The target is thioredoxin domain-containing protein 17 from the zebrafish, Danio rerio.

Target sequence: MSKYEEVAVHGYEEFCKAVSDRKGKEIFAYFSGDKDEHGKSWCPDCVKAEPVVRAELPHLPEGTVFIYCQVGDRPYWKDSNNDFKKTLKLTGVPTLLRYGTPQKLVEEECFKADLVRMMFTED

The binding site combines a hydrophobic patch on a helix (L115, M118 and M119) with a stretch of loop and strand (P102, Q103 and K104). Acidic residues, including E109, D114 and the terminal D123, lie around them.

The starting design is a minibinder of 67 residues: SEKKFIKGIRQLFKLMLLKFKNKAMETGSEEGIRKIFRDEFEEFVRDVIEAVPQFLEEEREERLKNQ

Structure prediction before any mutation:
Amino acid sequence: MSKYEEVAVHGYEEFCKAVSDRKGKEIFAYFSGDKDEHGKSWCPDCVKAEPVVRAELPHLPEGTVFIYCQVGDRPYWKDSNNDFKKTLKLTGVPTLLRYGTPQKLVEEECFKADLVRMMFTED
Amino acid sequence: SEKKFIKGIRQLFKLMLLKFKNKAMETGSEEGIRKIFRDEFEEFVRDVIEAVPQFLEEEREERLKNQ
């Protein structure tokens, strides 16, 4: 199994710090709506996608960072001026992004195992 | 560098093709297939165009270091 670092963050500021602390590393970021007290995201697509994304994580190249980011509650996410939409140009949740590149999966794409594996594998 | 840029574009293109294949398998018409490809390819083109300014800046900086 490949060795990758997993980092869990809440909100935009924590996300930015996690990225800045890992300059020079390959970073894949997964953005999900916040989980409630039972561990369930307010976003149904996020609930569906998470097990698919996690099943493919062993395919990550060695030394890669996987950032699991809870973006905020539903009102925050629905604000079109939230930090994730303004700076990262995110259009929906879930989003799986190869940070610093346009390579991404959005919403229903995130629960297609072949697409997730394609994101995590190199040529 | 140039090799990184080309590799990135190749990965985007491969991803676009797989997204197209998955969506095309859900339609039974040539018109539906054509629309899906057009939509996916237009997104790919936008992504490439948006990456060009950073590539050009990186090439300019690399050239200056080597002078």
């Amino acid at each position: 199994m490949s060795k990758y670092e997993e980092v869990a963050v809440h909100g935009y500021e924590e996300f930015c710090k996690a990225v800045s602390d890992r300059k020079g590393k390959e970073i894949f970021a997964y953005f999900s709506g916040d989980k409630d007290e039972h561990g369930k995201s307010w976003c149904p697509d996020c609930v569906k996608a998470e097990p698919v994304v996690r099943a493919e994580l062993p395919h990550l190249p060695e030394g890669t960072v996987f950032i699991y980011c809870q973006v905020g509650d539903r009102p925050y996410w629905k604000d079109s001026n939230n930090d994730f939409k303004k700076t990262l140009k995110l259009t929906g949740v879930p989003t799986l992004l190869r940070y610093g590149t346009p390579q991404k999966l959005v919403e229903e794409e995130c629960f297609k195992a072949d697409l997730v594996r394609m994101m995590f594998t190199e040529d | 560098s140039e090799k990184k840029f080309i590799k990135g574009i190749r990965q985007l293109f491969k991803l676009m093709l797989l997204k197209f294949k998955n969506k095309a398998m859900e339609t039974g018409s040539e018109e539906g297939i054509r629309k899906i490809f057009r939509d996916e390819f237009e997104e790919f083109v936008r992504d490439v165009i948006e990456a060009v300014p950073q590539f050009l800046e990186e090439e300019r900086e690399e050239r200056l270091k080597n002078q």

Its first helix makes most of the contacts, with help from the second. Each variant is compared with the template, meaning the best design so far. All structures and changes in binding described here are computed predictions rather than measurements.

## Variant 1: L12->F

Binder L12, in the first helix, rests against target P102 and Q103. Our calculations indicate that replacing it with phenylalanine strongly disfavors complex formation. The ring touches the same two residues, but the salt bridge from binder K23 to target E109 disappears. The extra bulk may shift the helix along its contact surface. The starting design remains the template.

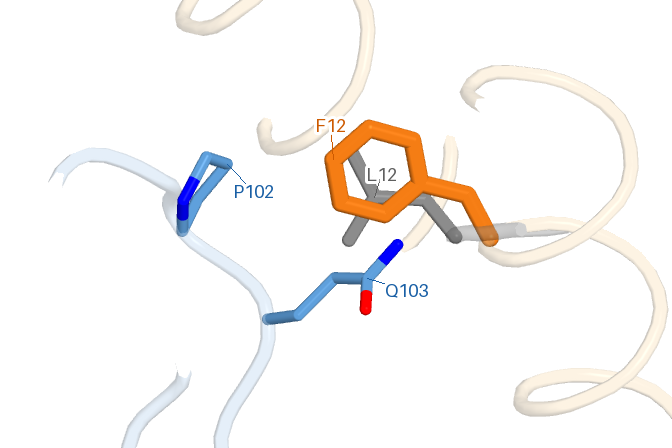
L12->F beside target P102 and Q103, with the old side chain in gray, the new one in orange and target residues in blue. Throughout, dashed lines are the polar contacts of just the one model drawn; the discussion ignores those that don't recur across predictions.

## Variant 2: Q11->R

Binder Q11 forms a hydrogen bond with the backbone of target T121. In the model, Q11->R seems to enhance affinity. Arginine keeps that bond, adds others to target Q103 and the M118 backbone, and forms a salt bridge with D123, which binder R10 gives up. Its reach and its charged, hydrogen-donating tip probably outweigh the cost of approaching the positive target R98. This variant becomes the template.

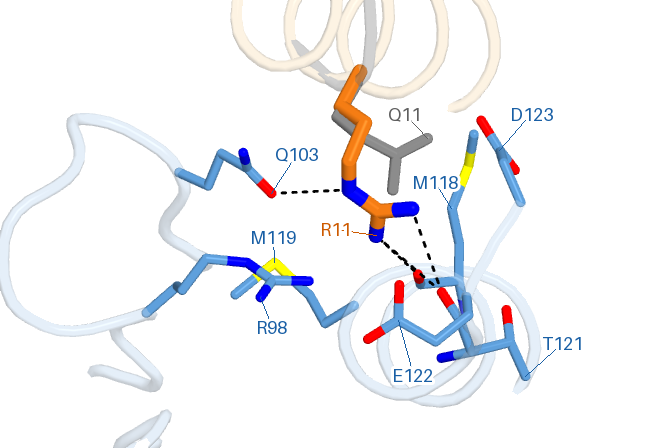
Q11->R among target R98, Q103, M118, T121 and D123.

## Variant 3: K19->N

Binder K19 lies against target L115 and E109, pairs with the charge of E109 and donates a hydrogen bond to the K104 backbone. What K19->N does to predicted binding is weaken it sharply. Asparagine manages only a hydrogen bond to E109, and binder R11 loses hydrogen bonds too. A short, neutral side chain apparently cannot replace both the hydrocarbon stem and the charged tip of lysine. K19 stays.

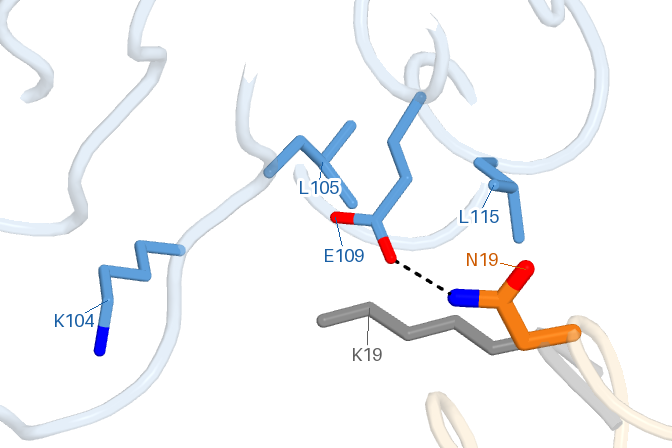
K19->N with target K104, L105, E109 and L115.

## Variant 4: L18->Y

Binder L18 sits against D114, L115 and M118 on the target helix. The predicted outcome of L18->Y is a loss of binding. Tyrosine retains only the M118 contact, and binder R11 lets go of target Q103. The larger, flatter side chain likely fits this patch less well than leucine, which the template keeps.

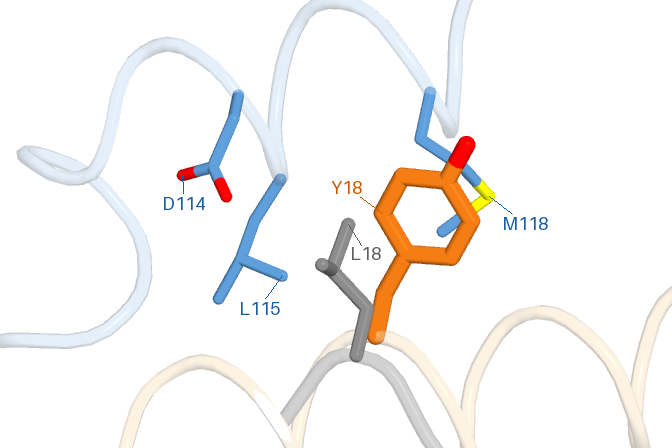
L18->Y next to target D114, L115 and M118.

## Variant 5: N22->V, I49->E and Q54->L

Binder N22 hydrogen-bonds to target D114. In the second helix, I49 has no lasting target contact and Q54 only grazes target G100. Our calculations indicate that the three edits together slightly favor complex formation.

V22 trades the hydrogen bond for packing against target K112 and L115, while E49 and L54 make no stable contact. The new packing could help, but no single edit can be credited. All three enter the template.

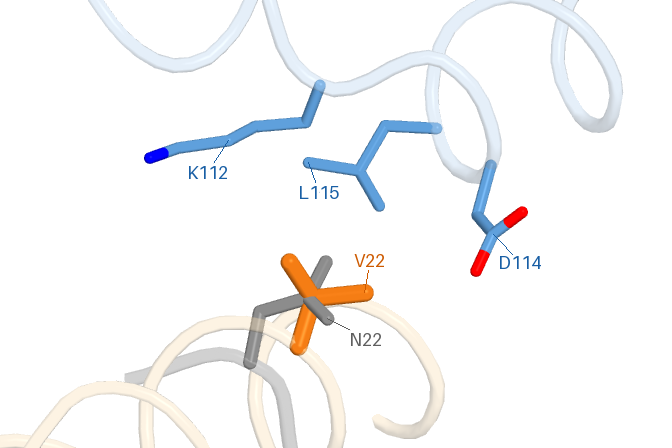
N22->V near target K112, D114 and L115.

## Variant 6: R11->Y, K14->Y and A51->F

Binder R11 and K14 both form salt bridges with target D123, and R11 also bonds to Q103 and the backbone of M118, M119 and T121. Binder A51 just brushes target P102. Together, these aromatic replacements seem to diminish predicted affinity.

Y11 packs into the site and keeps the bond to M118, while Y14 and F51 hardly reach the target. Losing the salt bridges is a plausible cause, though this variant cannot separate the edits. None is kept.

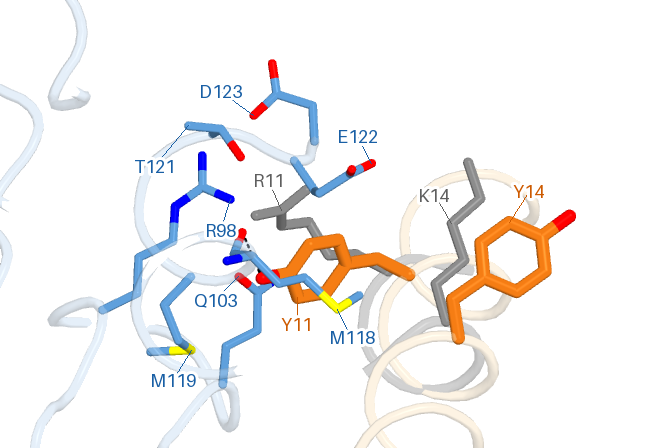
R11->Y and K14->Y with target Q103, M118, T121, E122 and D123.

## Variant 7: E40->H

Binder E40, in the second helix, lies close to another negative charge, target E109. What E40->H does to computed binding is leave it about as it is. Histidine removes the like-charge pairing but scarcely contacts E109. The repulsion may have been mild, or small packing changes elsewhere may cancel the benefit. The template keeps E40.

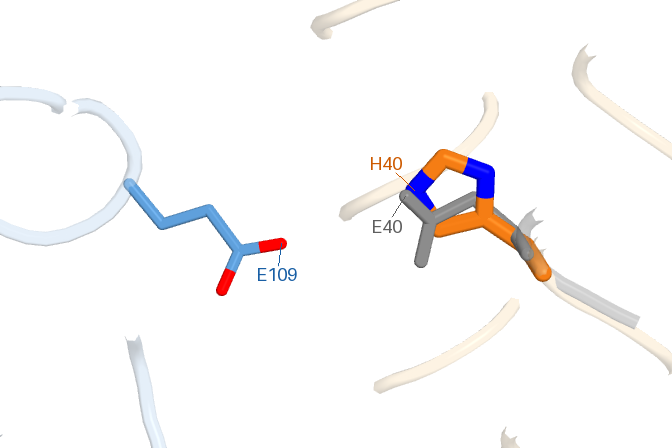
E40->H beside target E109.

## Variant 8: R11->Y

Tyrosine now replaces binder R11 alone, at the center of its polar network with target Q103, D123 and the nearby backbone. The outcome is a large predicted loss of binding. Y11 lies against target Q103, M118, E122 and D123, but of the polar links only the bond to the M118 backbone survives. Packing appears to be a poor substitute for that network.

This edit fares worse alone than in variant 6, so its companions there may have offset some of the damage. R11 stays.

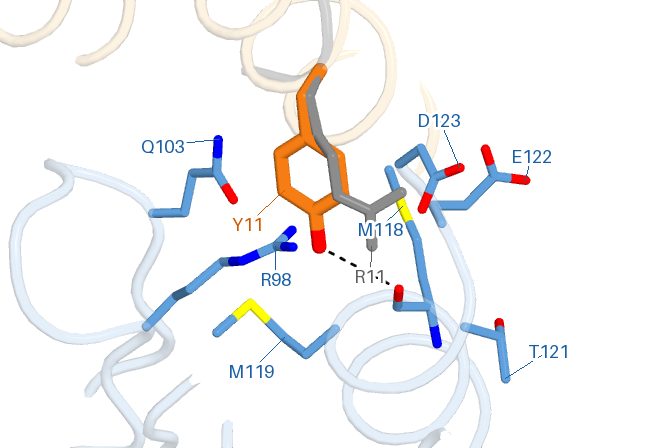
R11->Y among target Q103, M118, T121, E122 and D123.

## Variant 9: K7->R

Binder K7, early in the first helix, has no persistent contact with the target. Our calculations indicate that K7->R slightly favors complex formation. Arginine makes no persistent contact either, so the contacts do not explain this small gain. The edit is carried forward.

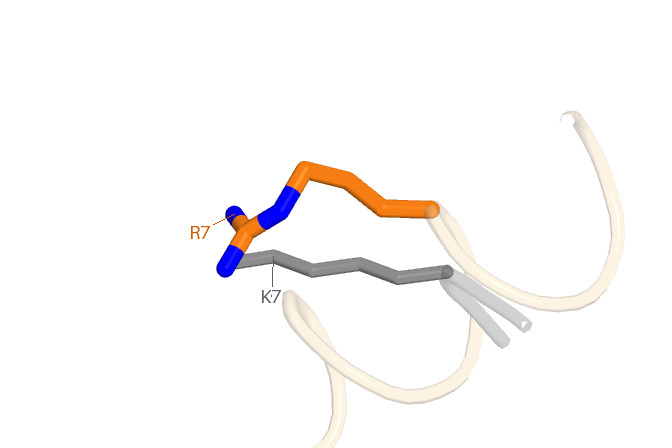
K7->R, with no target residue close enough to be drawn.

## Variant 10: V22->N

Binder V22 rests on target K112 and L115, and this edit restores the original asparagine. V22->N seems to leave modelled affinity intact. N22 touches both residues and regains its hydrogen bond to target D114. Either small side chain appears to suit this position, which cautions against crediting valine for the gain in variant 5. The template retains V22.

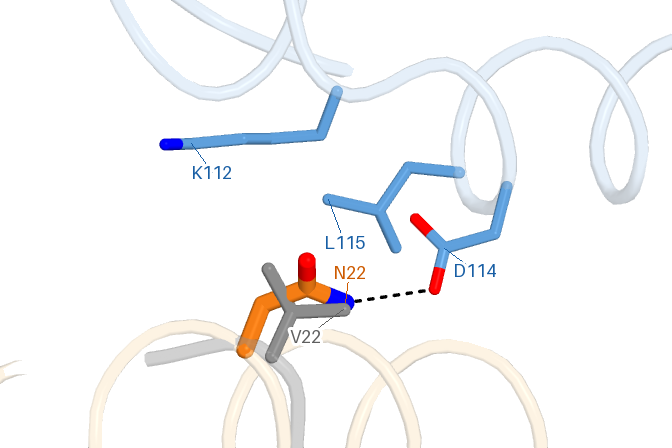
V22->N near target K112, D114 and L115.

## Variant 11: K23->Q

Binder K23 leans on target E109 and forms a salt bridge with it. What K23->Q is predicted to do to binding is weaken it. Glutamine finds no stable partner on the target. Although it is polar and fairly long, it is neutral, which suggests that charge is what holds this position to E109. K23 stays.

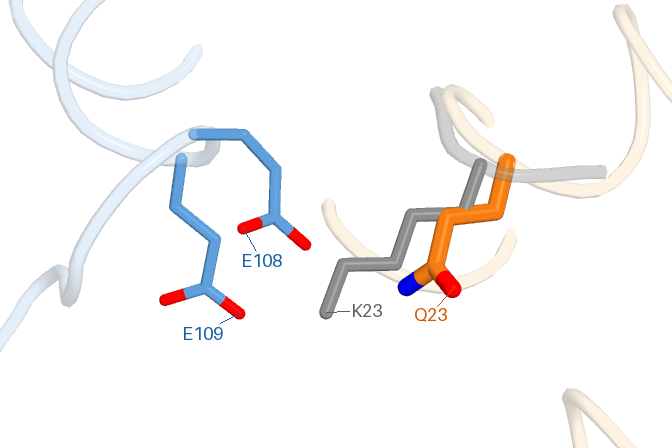
K23->Q with target E108 and E109.

## Variant 12: E26->Q

Binder E26, about a turn further along the first helix, forms a salt bridge with target K112. The computed outcome of E26->Q is no real change in binding. Glutamine only skims K112, so the bridge is lost at little cost. Water may screen this pair more than the one involving binder K23, and salt bridges need not contribute equally. The template is unchanged.

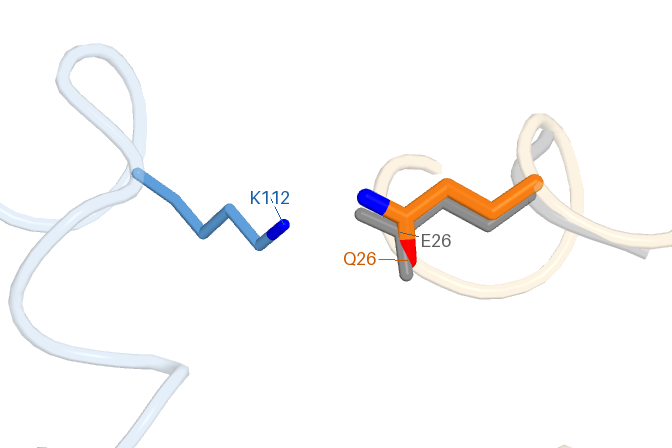
E26->Q beside target K112.

## Variant 13: A51->L, E61->K and K65->R

All three edits fall in the binder's second helix, where A51 lightly touches target P102, and E61 and K65 have no regular target partners. Our calculations indicate that the set is roughly neutral toward complex formation. L51 packs against P102, but binder R11 loses hydrogen bonds to target Q103 and M118, so gains and losses may balance. None of the edits is adopted.

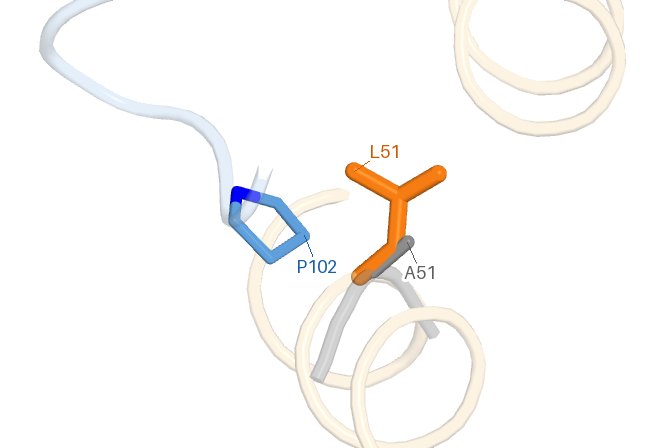
A51->L next to target P102.

## Variant 14: L12->S

This edit shrinks binder L12, which covers target P102 and Q103, to a polar serine. In the prediction, it seems to diminish affinity. Serine hydrogen-bonds to Q103 but gives up the packing, and neighboring binder R11 loses its own bond to Q103. Taken with the phenylalanine result, this suggests that the spot suits a hydrophobic side chain of medium size. L12 stays.

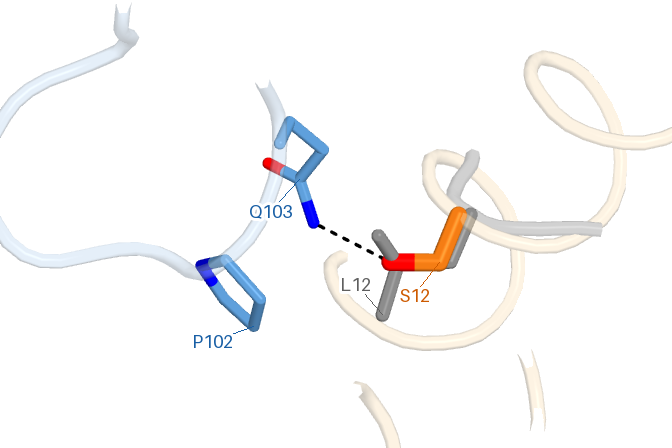
L12->S beside target P102 and Q103.

## Variant 15: P53->G

Binder P53 sits in the second helix without any sustained target contact. What P53->G does to predicted binding is strengthen it. Glycine does not engage the target either, and no contacts are gained to explain the result. Proline constrains the backbone and lacks the amide hydrogen used in helical bonding, so removing it might let the helix settle differently. This variant becomes the template.

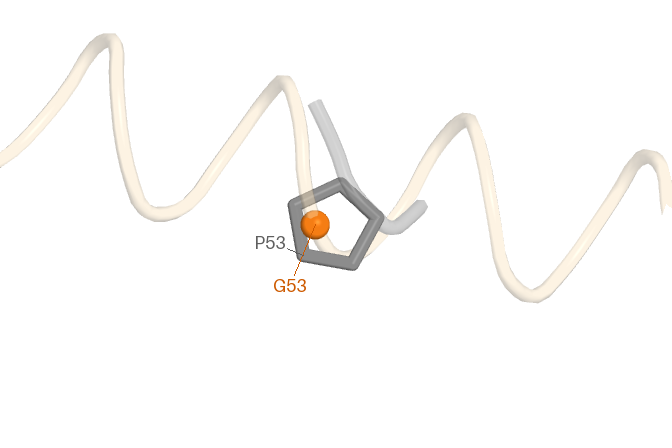
P53->G, with no target residue near enough to be shown.

## Variant 16: E50->F

Binder E50, also in the second helix, lies against target P102. The modelled outcome of E50->F is essentially unchanged binding. Phenylalanine rests on the same proline, while binder A51 loses its contact there. This position appears to tolerate quite different side chains, with no evident reward for a hydrophobic ring. The template keeps E50.

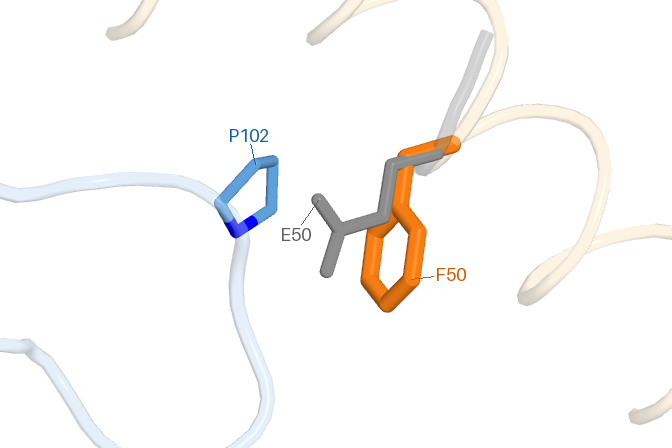
E50->F next to target P102.

## Variant 17: L15->W, V22->E and E50->V

Binder L15 nestles against target M118 and M119, V22 against K112 and L115, and E50 against P102. Our calculations indicate that these edits together strongly disfavor complex formation.

W15 keeps both methionine contacts and reaches target Q103, K104 and L105. However, E22 brings a negative charge near target D114, V50 leaves P102, and binder R11 loses its D123 salt bridge and backbone bonds to M118 and T121. Crowding by tryptophan and repulsion from glutamate are both plausible, but neither is isolated. The template stands.

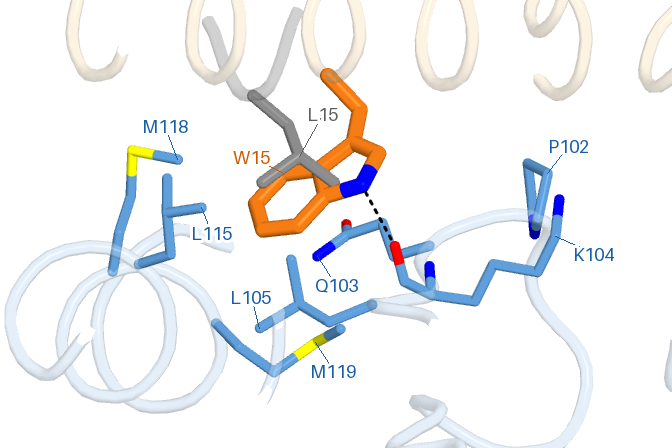
L15->W with target Q103, K104, L105, M118 and M119.

## The resulting design

The best design overall is variant 15: SEKKFIRGIRRLFKLMLLKFKVKAMETGSEEGIRKIFRDEFEEFVRDVEEAVGLFLEEEREERLKNQ

It carries K7->R, Q11->R, N22->V, I49->E, P53->G and Q54->L. It is predicted to bind far better than the starting design, and its interface is modelled with confidence.

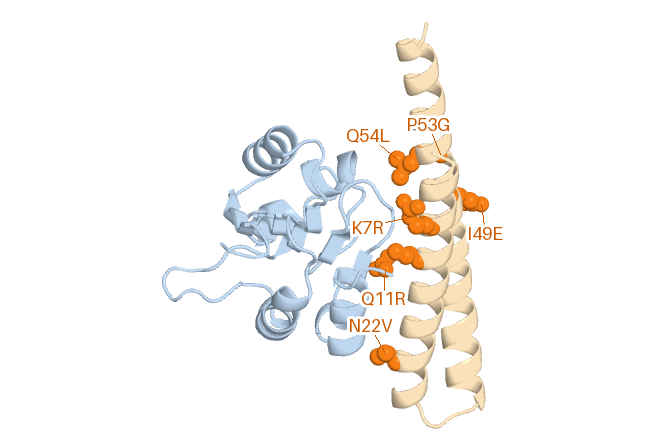
The whole final complex, with the target in pale blue, the binder in pale orange and the side chains that differ from the start as orange spheres.

## What the target wants from a binder

The predictions favor a first helix with a hydrophobic center flanked by long, positive side chains. At one end, binder R11 bonds to target Q103 and the backbone of M118 and T121, and joins binder K14 in pairing with D123. At the other, binder K19 and K23 pair with target E109. Between them, binder leucines 12, 15 and 18 cover target P102, Q103, L115, M118 and M119.

The edges allow more freedom. Binder position 22 accepts valine or asparagine, and the single edits at 26, 40 and 50 make little predicted difference. Away from the contacts, the calculations prefer glycine to proline at 53 and, slightly, arginine to lysine at 7.

The predictions argue against neutral amides at binder positions 19 and 23, serine at 12, and aromatic rings at 11, 12 and 18. Tryptophan at 15 and glutamate at 22 are suspect too, though they are tested only in combination. Above all, avoid adding bulk at the expense of the polar network around target D123 or the salt bridges to E109.